# Tuning an antibody Fv against the copper chaperone CopZ

The target is CopZ, a copper chaperone from Clostridia, and the binder is an antibody Fv. The structures and binding effects described here are computed predictions, not measurements.

Target sequence: MEKKLLIEGMSCNHCVNHVRTALTEDIKGVEVREVSLDGKYAIVNMDDSVKEEELKALIEDLGFQLIAIQ

Starting design: VH: QVQLQQSGPGLVKPSQTLSLTCGISGDSITSRFIDWNWLRQSPSRGLEWLGRTAQGLFPRNDYAVSMKSRITINPDTSRNQFSLQLNSVTPEDTAVYYCARYYRYGSSGDPEGFDVWGRGTLVTVSS VL: QSVLTQPPSASGTPGQRVTISCSGSSSNSLLDPINWYQQVPGKPPKLLIYYNDERPSGVSDRFSGSKSGTSASLAISGLQSEDEADYYCEAWDLSLRVTVFGGGTKLTVL

Numbering runs sequentially along each chain, not by an antibody scheme. Binder residues are marked HC (heavy chain) or LC (light chain), and unmarked residues belong to the target.

The starting design sits on a largely helical surface. HC R52 and HC R60 form salt bridges with E25, HC R104 with D26, and HC R32 with D61. HC Y105 lies against H18, T21, A22 and L62, while the light chain covers residues from N13 to E25. Each candidate is compared with the parent sequence, the best design up to that point.

## 1. HC R104E + LC P33Q

HC R104 pairs with D26, and LC P33 only grazes N17.

This candidate is much less likely to bind, by the model, and is dropped. No reliable pose emerges. Placing a carboxylate beside acidic D26 plausibly causes repulsion, although the proline change may contribute.

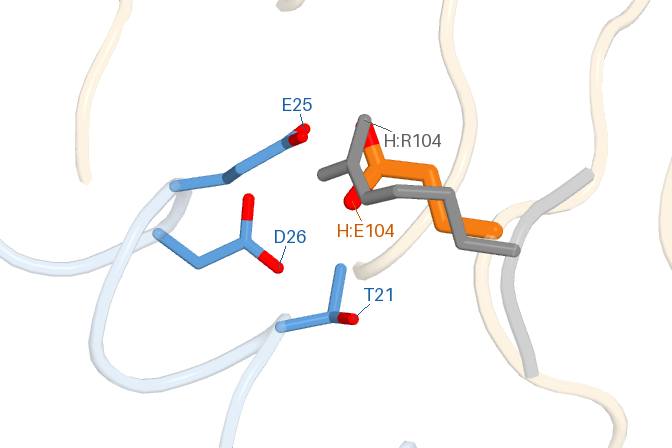
HC R104E near T21, E25 and D26, with the old side chain gray, the new one orange and target residues blue. Dashes in these pictures mark polar contacts in a single prediction; the text follows the consensus of the predictions, so the two can differ.

## 2. HC F33H

HC F33, in CDR-H1, rests against D26, L58 and D61.

Predicted affinity is higher, and this becomes the parent sequence. The histidine hydrogen-bonds to both the side chain and backbone of D61, which probably suits this acidic spot better than a nonpolar ring. Nearby, HC L57 gains contact with A57 and D61, and HC F58 moves from K28 to L58.

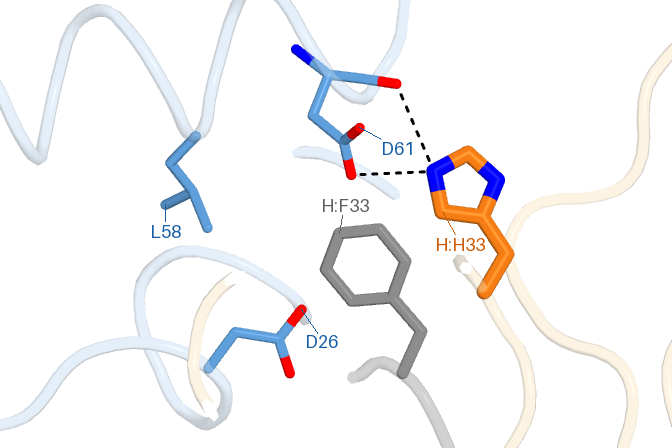
HC F33H beside D26, L58 and D61.

## 3. HC R104S + LC Y51F

HC R104 now bridges both E25 and D26. LC Y51 lies against H14 and N17, hydrogen-bonding to the latter.

The pair is expected to hurt and is not kept. The serine merely brushes H18, while the phenylalanine retains its packing without the hydrogen bond. The lost salt bridges are the likelier cause, though neither mutation is tested alone.

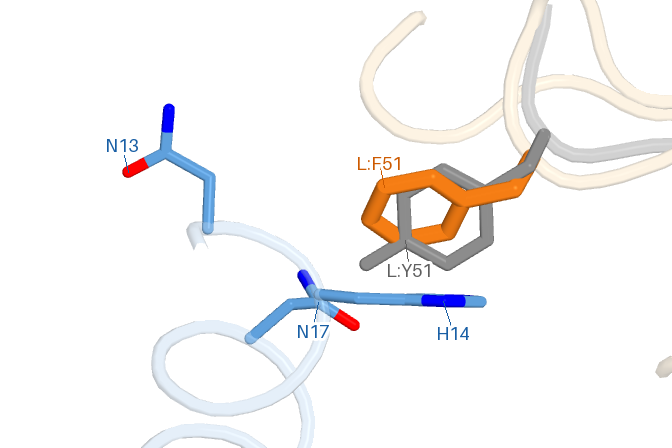
LC Y51F with N13, H14 and N17.

## 4. HC R60H + LC W92R

HC R60, in CDR-H2, forms salt bridges with E25 and D26. LC W92, in CDR-L3, leans on E25 and hydrogen-bonds to it.

The candidate is predicted to bind far more tightly, so both mutations carry forward. LC R92 makes a salt bridge with E25, while HC H60 bonds to its backbone and contacts D26. Positive charge may be better placed on the light chain, offsetting HC D35, which now lies near E25. The credit belongs to the pair.

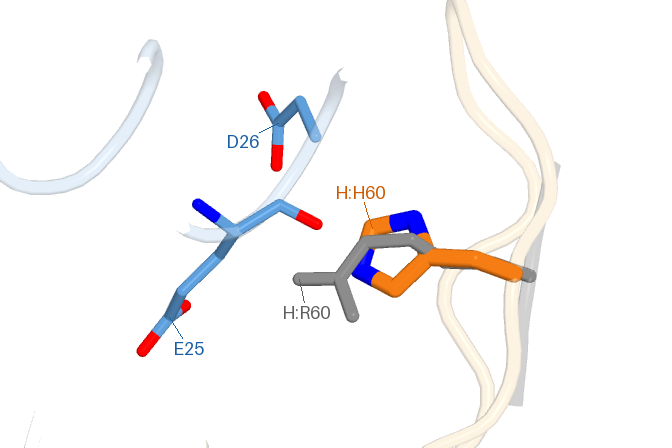
HC R60H next to E25 and D26.

## 5. HC L57A + LC R97K

HC L57 touches A57 and D61, while LC R97 contacts E25 and bonds to its backbone.

Predicted affinity is about the same, and the parent sequence stays. The alanine hardly reaches D61, but HC F58 picks up A57, and the lysine bonds to the backbone of T24 instead. These replacement contacts may cover the losses.

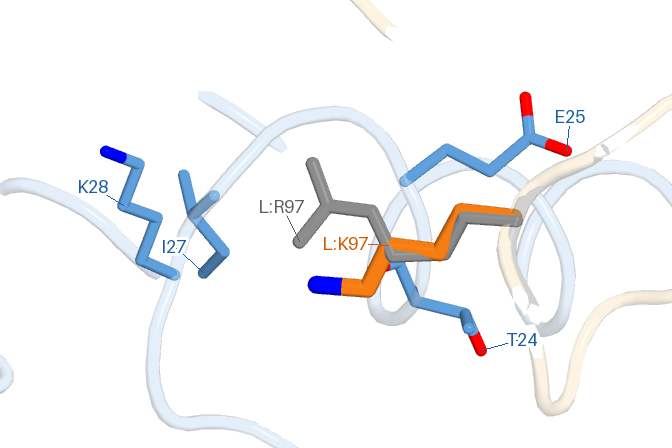
LC R97K among T24, E25, I27 and K28.

## 6. HC F58R + LC L94G

HC F58 nestles among D26, I27, E54 and L58. LC L94 covers R20, T21 and E25.

This candidate is expected to be a weaker binder and is set aside. The arginine gains a salt bridge with E54 and a bond to the D26 backbone but leaves I27, and the glycine offers almost no contact. The polar gains apparently do not repay the lost hydrophobic packing.

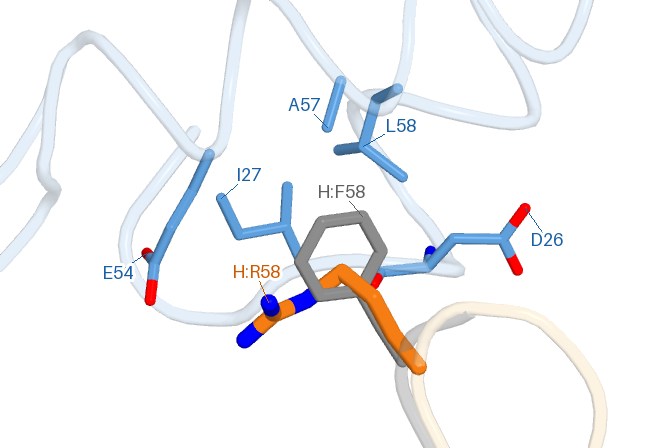
HC F58R with D26, I27, E54, A57 and L58.

## 7. HC F58Y + LC L31I + LC Y51W + LC L94F

HC F58 and LC L94 sit as before. LC Y51 touches H14, N17 and the N13 backbone, while LC L31 has no lasting contact.

Predicted affinity is far lower, so none of these is retained. HC Y58 bonds to the E54 backbone but loses D26 and I27. LC W51 gives up the N13 bond, and LC F94 trades E25 for T24. The added bulk may fit poorly, but no single culprit can be identified.

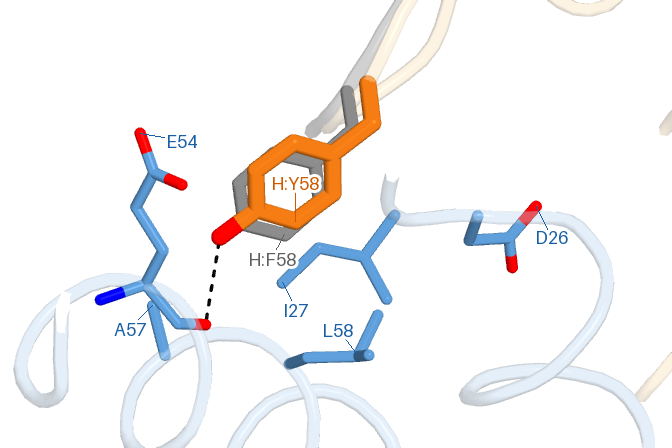
HC F58Y beside D26, I27, E54, A57 and L58.

## 8. LC E54K

LC E54, in CDR-L2, rests against H14.

The charge reversal is expected to make little difference and is not adopted. The lysine only skims H14, and the LC D32 backbone gains a bond to N17. Charge seems unimportant at this position.

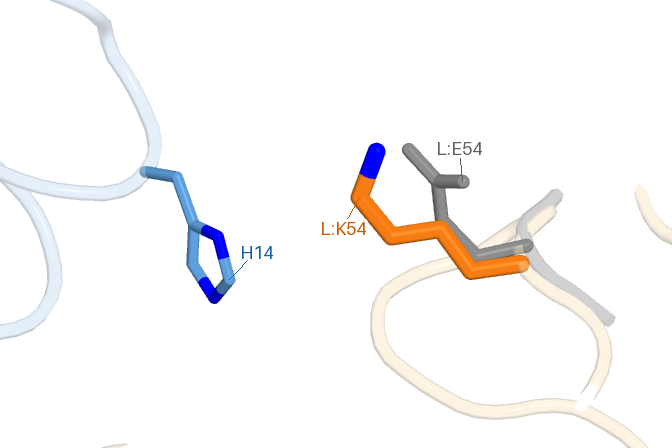
LC E54K near H14.

## 9. HC F58L + HC R104N + LC L31H + LC Y51R

HC F58 occupies the patch around I27 and L58, and HC R104 bridges E25 and D26. LC Y51 meets N13, H14 and N17, while LC L31 has no regular partner.

By the model, binding is much less likely, and the parent sequence stands. The complex cannot be placed with confidence, so contacts offer no explanation. Losing HC R104 is a suspect shared with candidates 1 and 3.

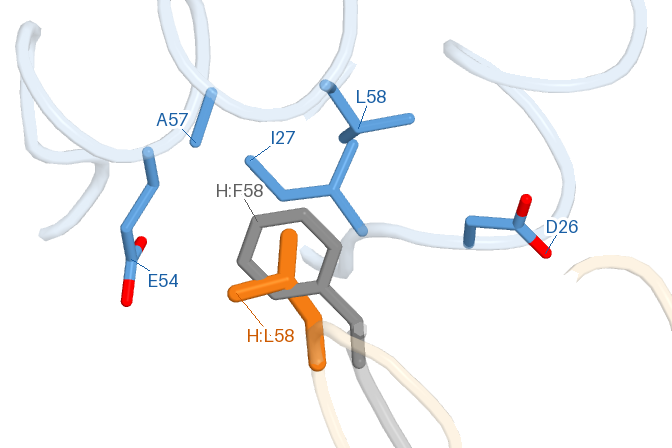
HC F58L near D26, I27, E54, A57 and L58.

## 10. HC H33Y + HC F58W + HC Y105F + LC P33S

HC H33 contacts D61 and L62, HC F58 holds its patch, and LC P33 touches N17. HC Y105 lies across H18, T21, A22 and L62, bonding to the A22 backbone.

Together the mutations are expected to hurt, and they are discarded. HC Y33 bonds to the D61 side chain rather than its backbone, and HC W58 leaves E54 and L58 for K28. HC F105 loses T21 and A22, and LC S33 scarcely meets N17. Several small losses may add up.

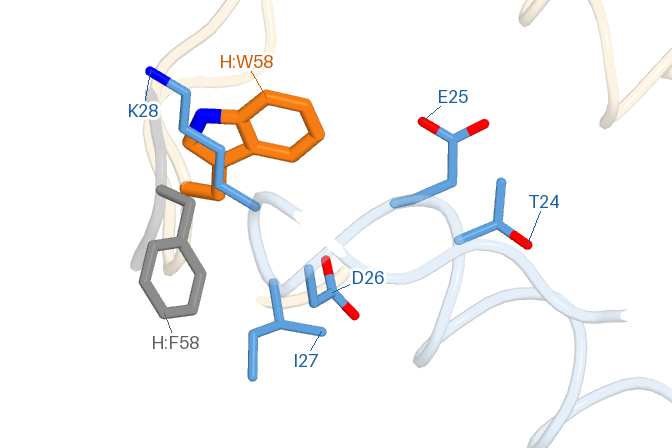
HC F58W with T24, E25, D26, I27 and K28, the old binder overlaid on the new pose.

## 11. LC L31F

LC L31, in CDR-L1, makes no persistent contact with the target.

Predicted affinity is essentially unchanged, as is the parent sequence. The phenylalanine finds no partner either, which probably explains the indifference.

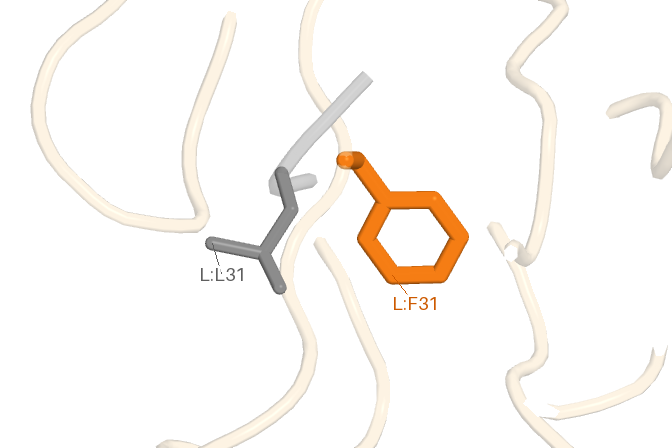
LC L31F, with no target residue close enough to draw.

## 12. LC Y51K + LC L94I

LC Y51 bonds to the N13 backbone and touches H14 and N17. LC L94 lies over R20, T21 and E25.

This candidate is predicted to bind about as tightly and is not taken forward. The lysine keeps only H14, while the isoleucine holds the leucine's contacts and adds T24. HC Y105 also regains a bond to D26. Either LC Y51 is dispensable or these gains mask its loss.

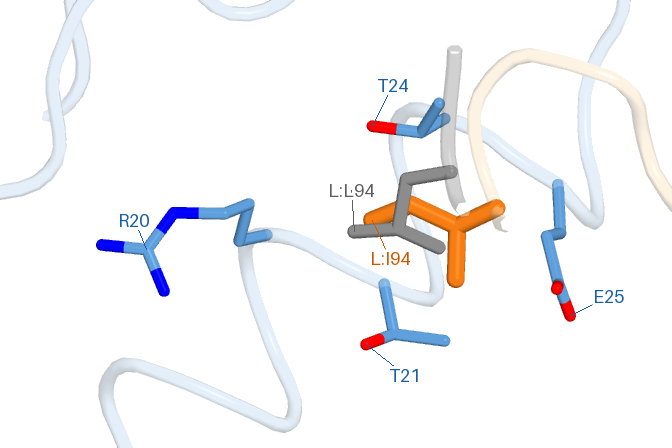
LC L94I against R20, T21, T24 and E25.

## 13. HC Y105W + HC S108D + LC S29I + LC L30G

HC Y105, in CDR-H3, spans H18, T21, A22 and L62, with a bond to the A22 backbone. The other three positions lack steady target contacts.

The result is expected to be a stronger binder and becomes the parent sequence. The tryptophan contacts H18, A22 and L62 without that bond, and the other new residues still find no partner. A broader ring may cover this partly nonpolar surface better, but the contacts show no clear gain, and changes in loop shape could matter too.

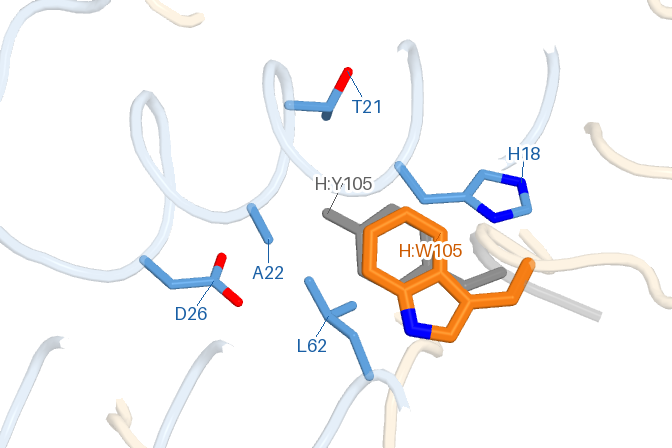
HC Y105W with H18, T21, A22, D26 and L62.

## 14. HC F58N

HC F58 still sits among D26, I27, E54 and L58.

The mutant is predicted to bind more weakly and is passed over. Asparagine touches D26 and bonds to its backbone but abandons the other three residues. With only one position changed, this is good evidence that a hydrogen bond cannot replace nonpolar contact here.

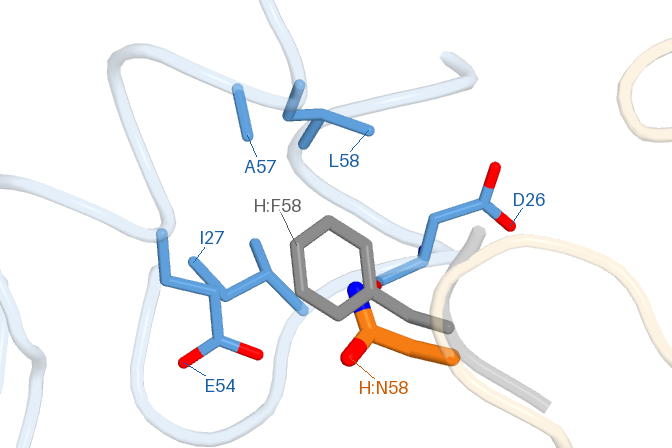
HC F58N near D26, I27, E54, A57 and L58.

## 15. HC R32I + HC H60F + HC W105Y + HC E112D

HC R32 pairs with D61, and HC H60 bonds to the E25 backbone. HC W105 covers H18, A22 and L62, and HC E112 bonds to H18.

Predicted affinity is much lower, leaving the parent sequence in place. HC I32 and HC F60 touch their acidic neighbors without bonding, and the salt bridge from LC R92 to E25 disappears. HC Y105 adds T21, and HC D112 keeps the H18 bond. Stripping polar partners from the acidic residues is a likely cause.

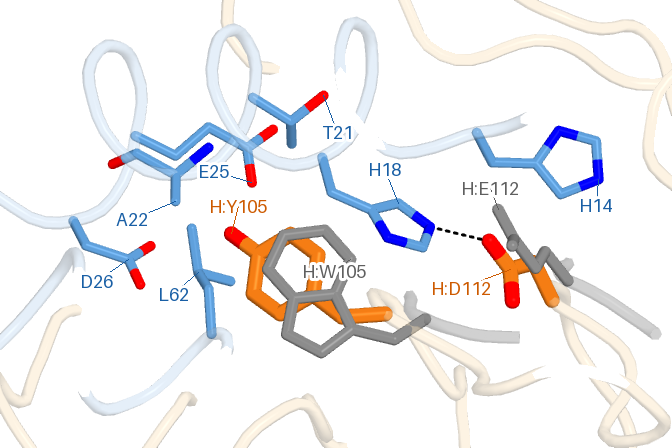
HC W105Y and HC E112D with H14, H18, T21, A22, E25, D26 and L62.

## 16. HC H60R + HC W105Y + LC G30E + LC R92W

HC H60 and LC R92 engage E25, HC W105 lies on H18, A22 and L62, and LC G30 has no stable contact.

This set is expected to hurt badly and is not kept. HC R60 and LC W92 both hydrogen-bond to E25, but neither forms a salt bridge. HC Y105 recovers bonds to A22 and D26, evidently too little to compensate. The loss fits with undoing candidate 4, although the other mutations may share the blame.

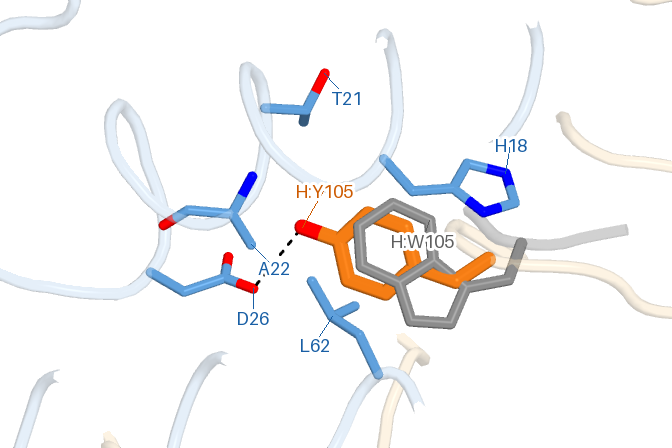
HC W105Y beside H18, T21, A22, D26 and L62.

## 17. HC F58L

The HC F58 ring contacts D26, I27, E54 and L58.

Predicted affinity holds roughly level, and the phenylalanine stays. Leucine keeps I27 and E54, while neighboring HC L57 takes over L58. Set against the asparagine, this suggests that hydrophobicity matters more than aromaticity, and that the other mutations drove the result of candidate 9.

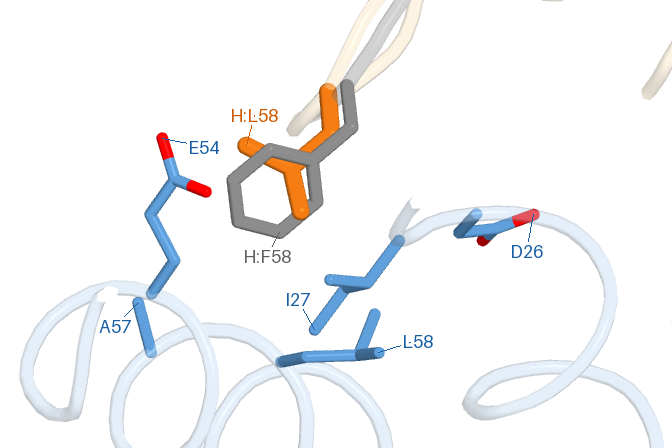
HC F58L among D26, I27, E54, A57 and L58.

## 18. HC R32Q + HC G106S + LC R92V + LC R97T

HC R32 and LC R92 form salt bridges with D61 and E25, respectively. LC R97 bonds to the E25 backbone, and HC G106 brushes H18.

The candidate is expected to be a far weaker binder and is dropped. Both salt bridges and the backbone bond vanish, while the serine adds no new contact. Removing three positive charges from an acidic interface probably accounts for the loss.

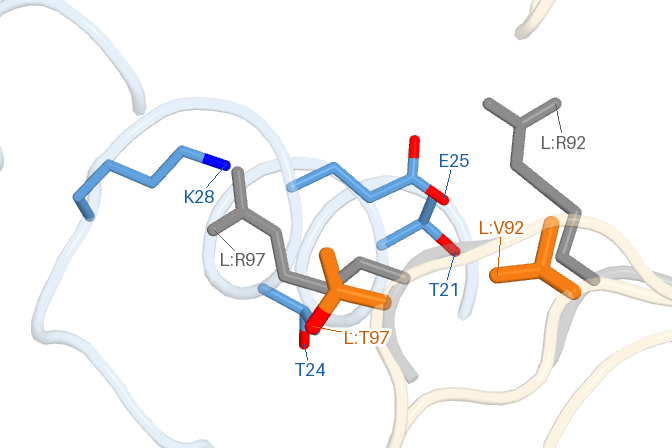
LC R97T and LC R92V near T21, T24, E25 and K28.

## What CopZ wants from a binder

The best design overall is candidate 13, which carries HC F33H + HC R60H + HC Y105W + HC S108D + LC S29I + LC L30G + LC W92R. Its modelled interface is confident, and it is predicted to bind far more tightly than the starting design.

Final sequence: VH: QVQLQQSGPGLVKPSQTLSLTCGISGDSITSRHIDWNWLRQSPSRGLEWLGRTAQGLFPHNDYAVSMKSRITINPDTSRNQFSLQLNSVTPEDTAVYYCARYYRWGSDGDPEGFDVWGRGTLVTVSS VL: QSVLTQPPSASGTPGQRVTISCSGSSSNIGLDPINWYQQVPGKPPKLLIYYNDERPSGVSDRFSGSKSGTSASLAISGLQSEDEADYYCEARDLSLRVTVFGGGTKLTVL

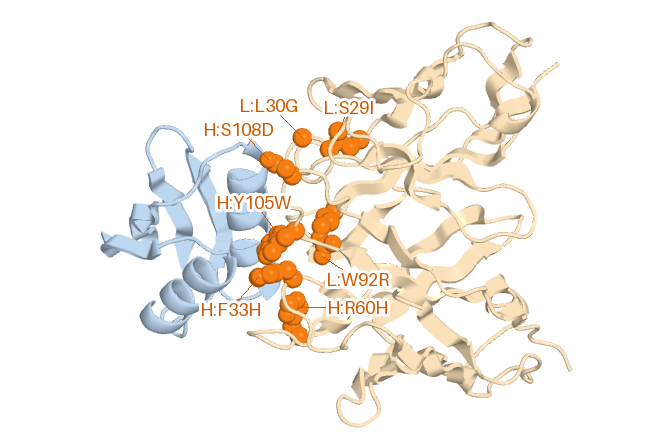
The final complex, with the target pale blue, the binder pale orange and side chains that differ from the start as orange spheres.

The predictions favor positive charge facing E25, D26 and D61, supplied by HC R32, HC R52, HC R104 and LC R92. They also favor histidine as a compact hydrogen-bonding partner at HC 33 and, together with LC R92, at HC 60.

Beside these acidic residues, the predictions favor nonpolar cover: phenylalanine or leucine at HC 58 near I27 and L58, and leucine or isoleucine at LC 94. Tryptophan at HC 105, over H18, A22 and L62, belongs to the best design, though its effect is never isolated. LC 31 and LC 54 appear tolerant of change.

By these predictions, the things to avoid are a polar or oversized residue at HC 58 and the removal of arginines from the acidic patch without a nearby replacement. Every candidate lacking HC R104 is predicted to bind more weakly, although each carries other mutations too.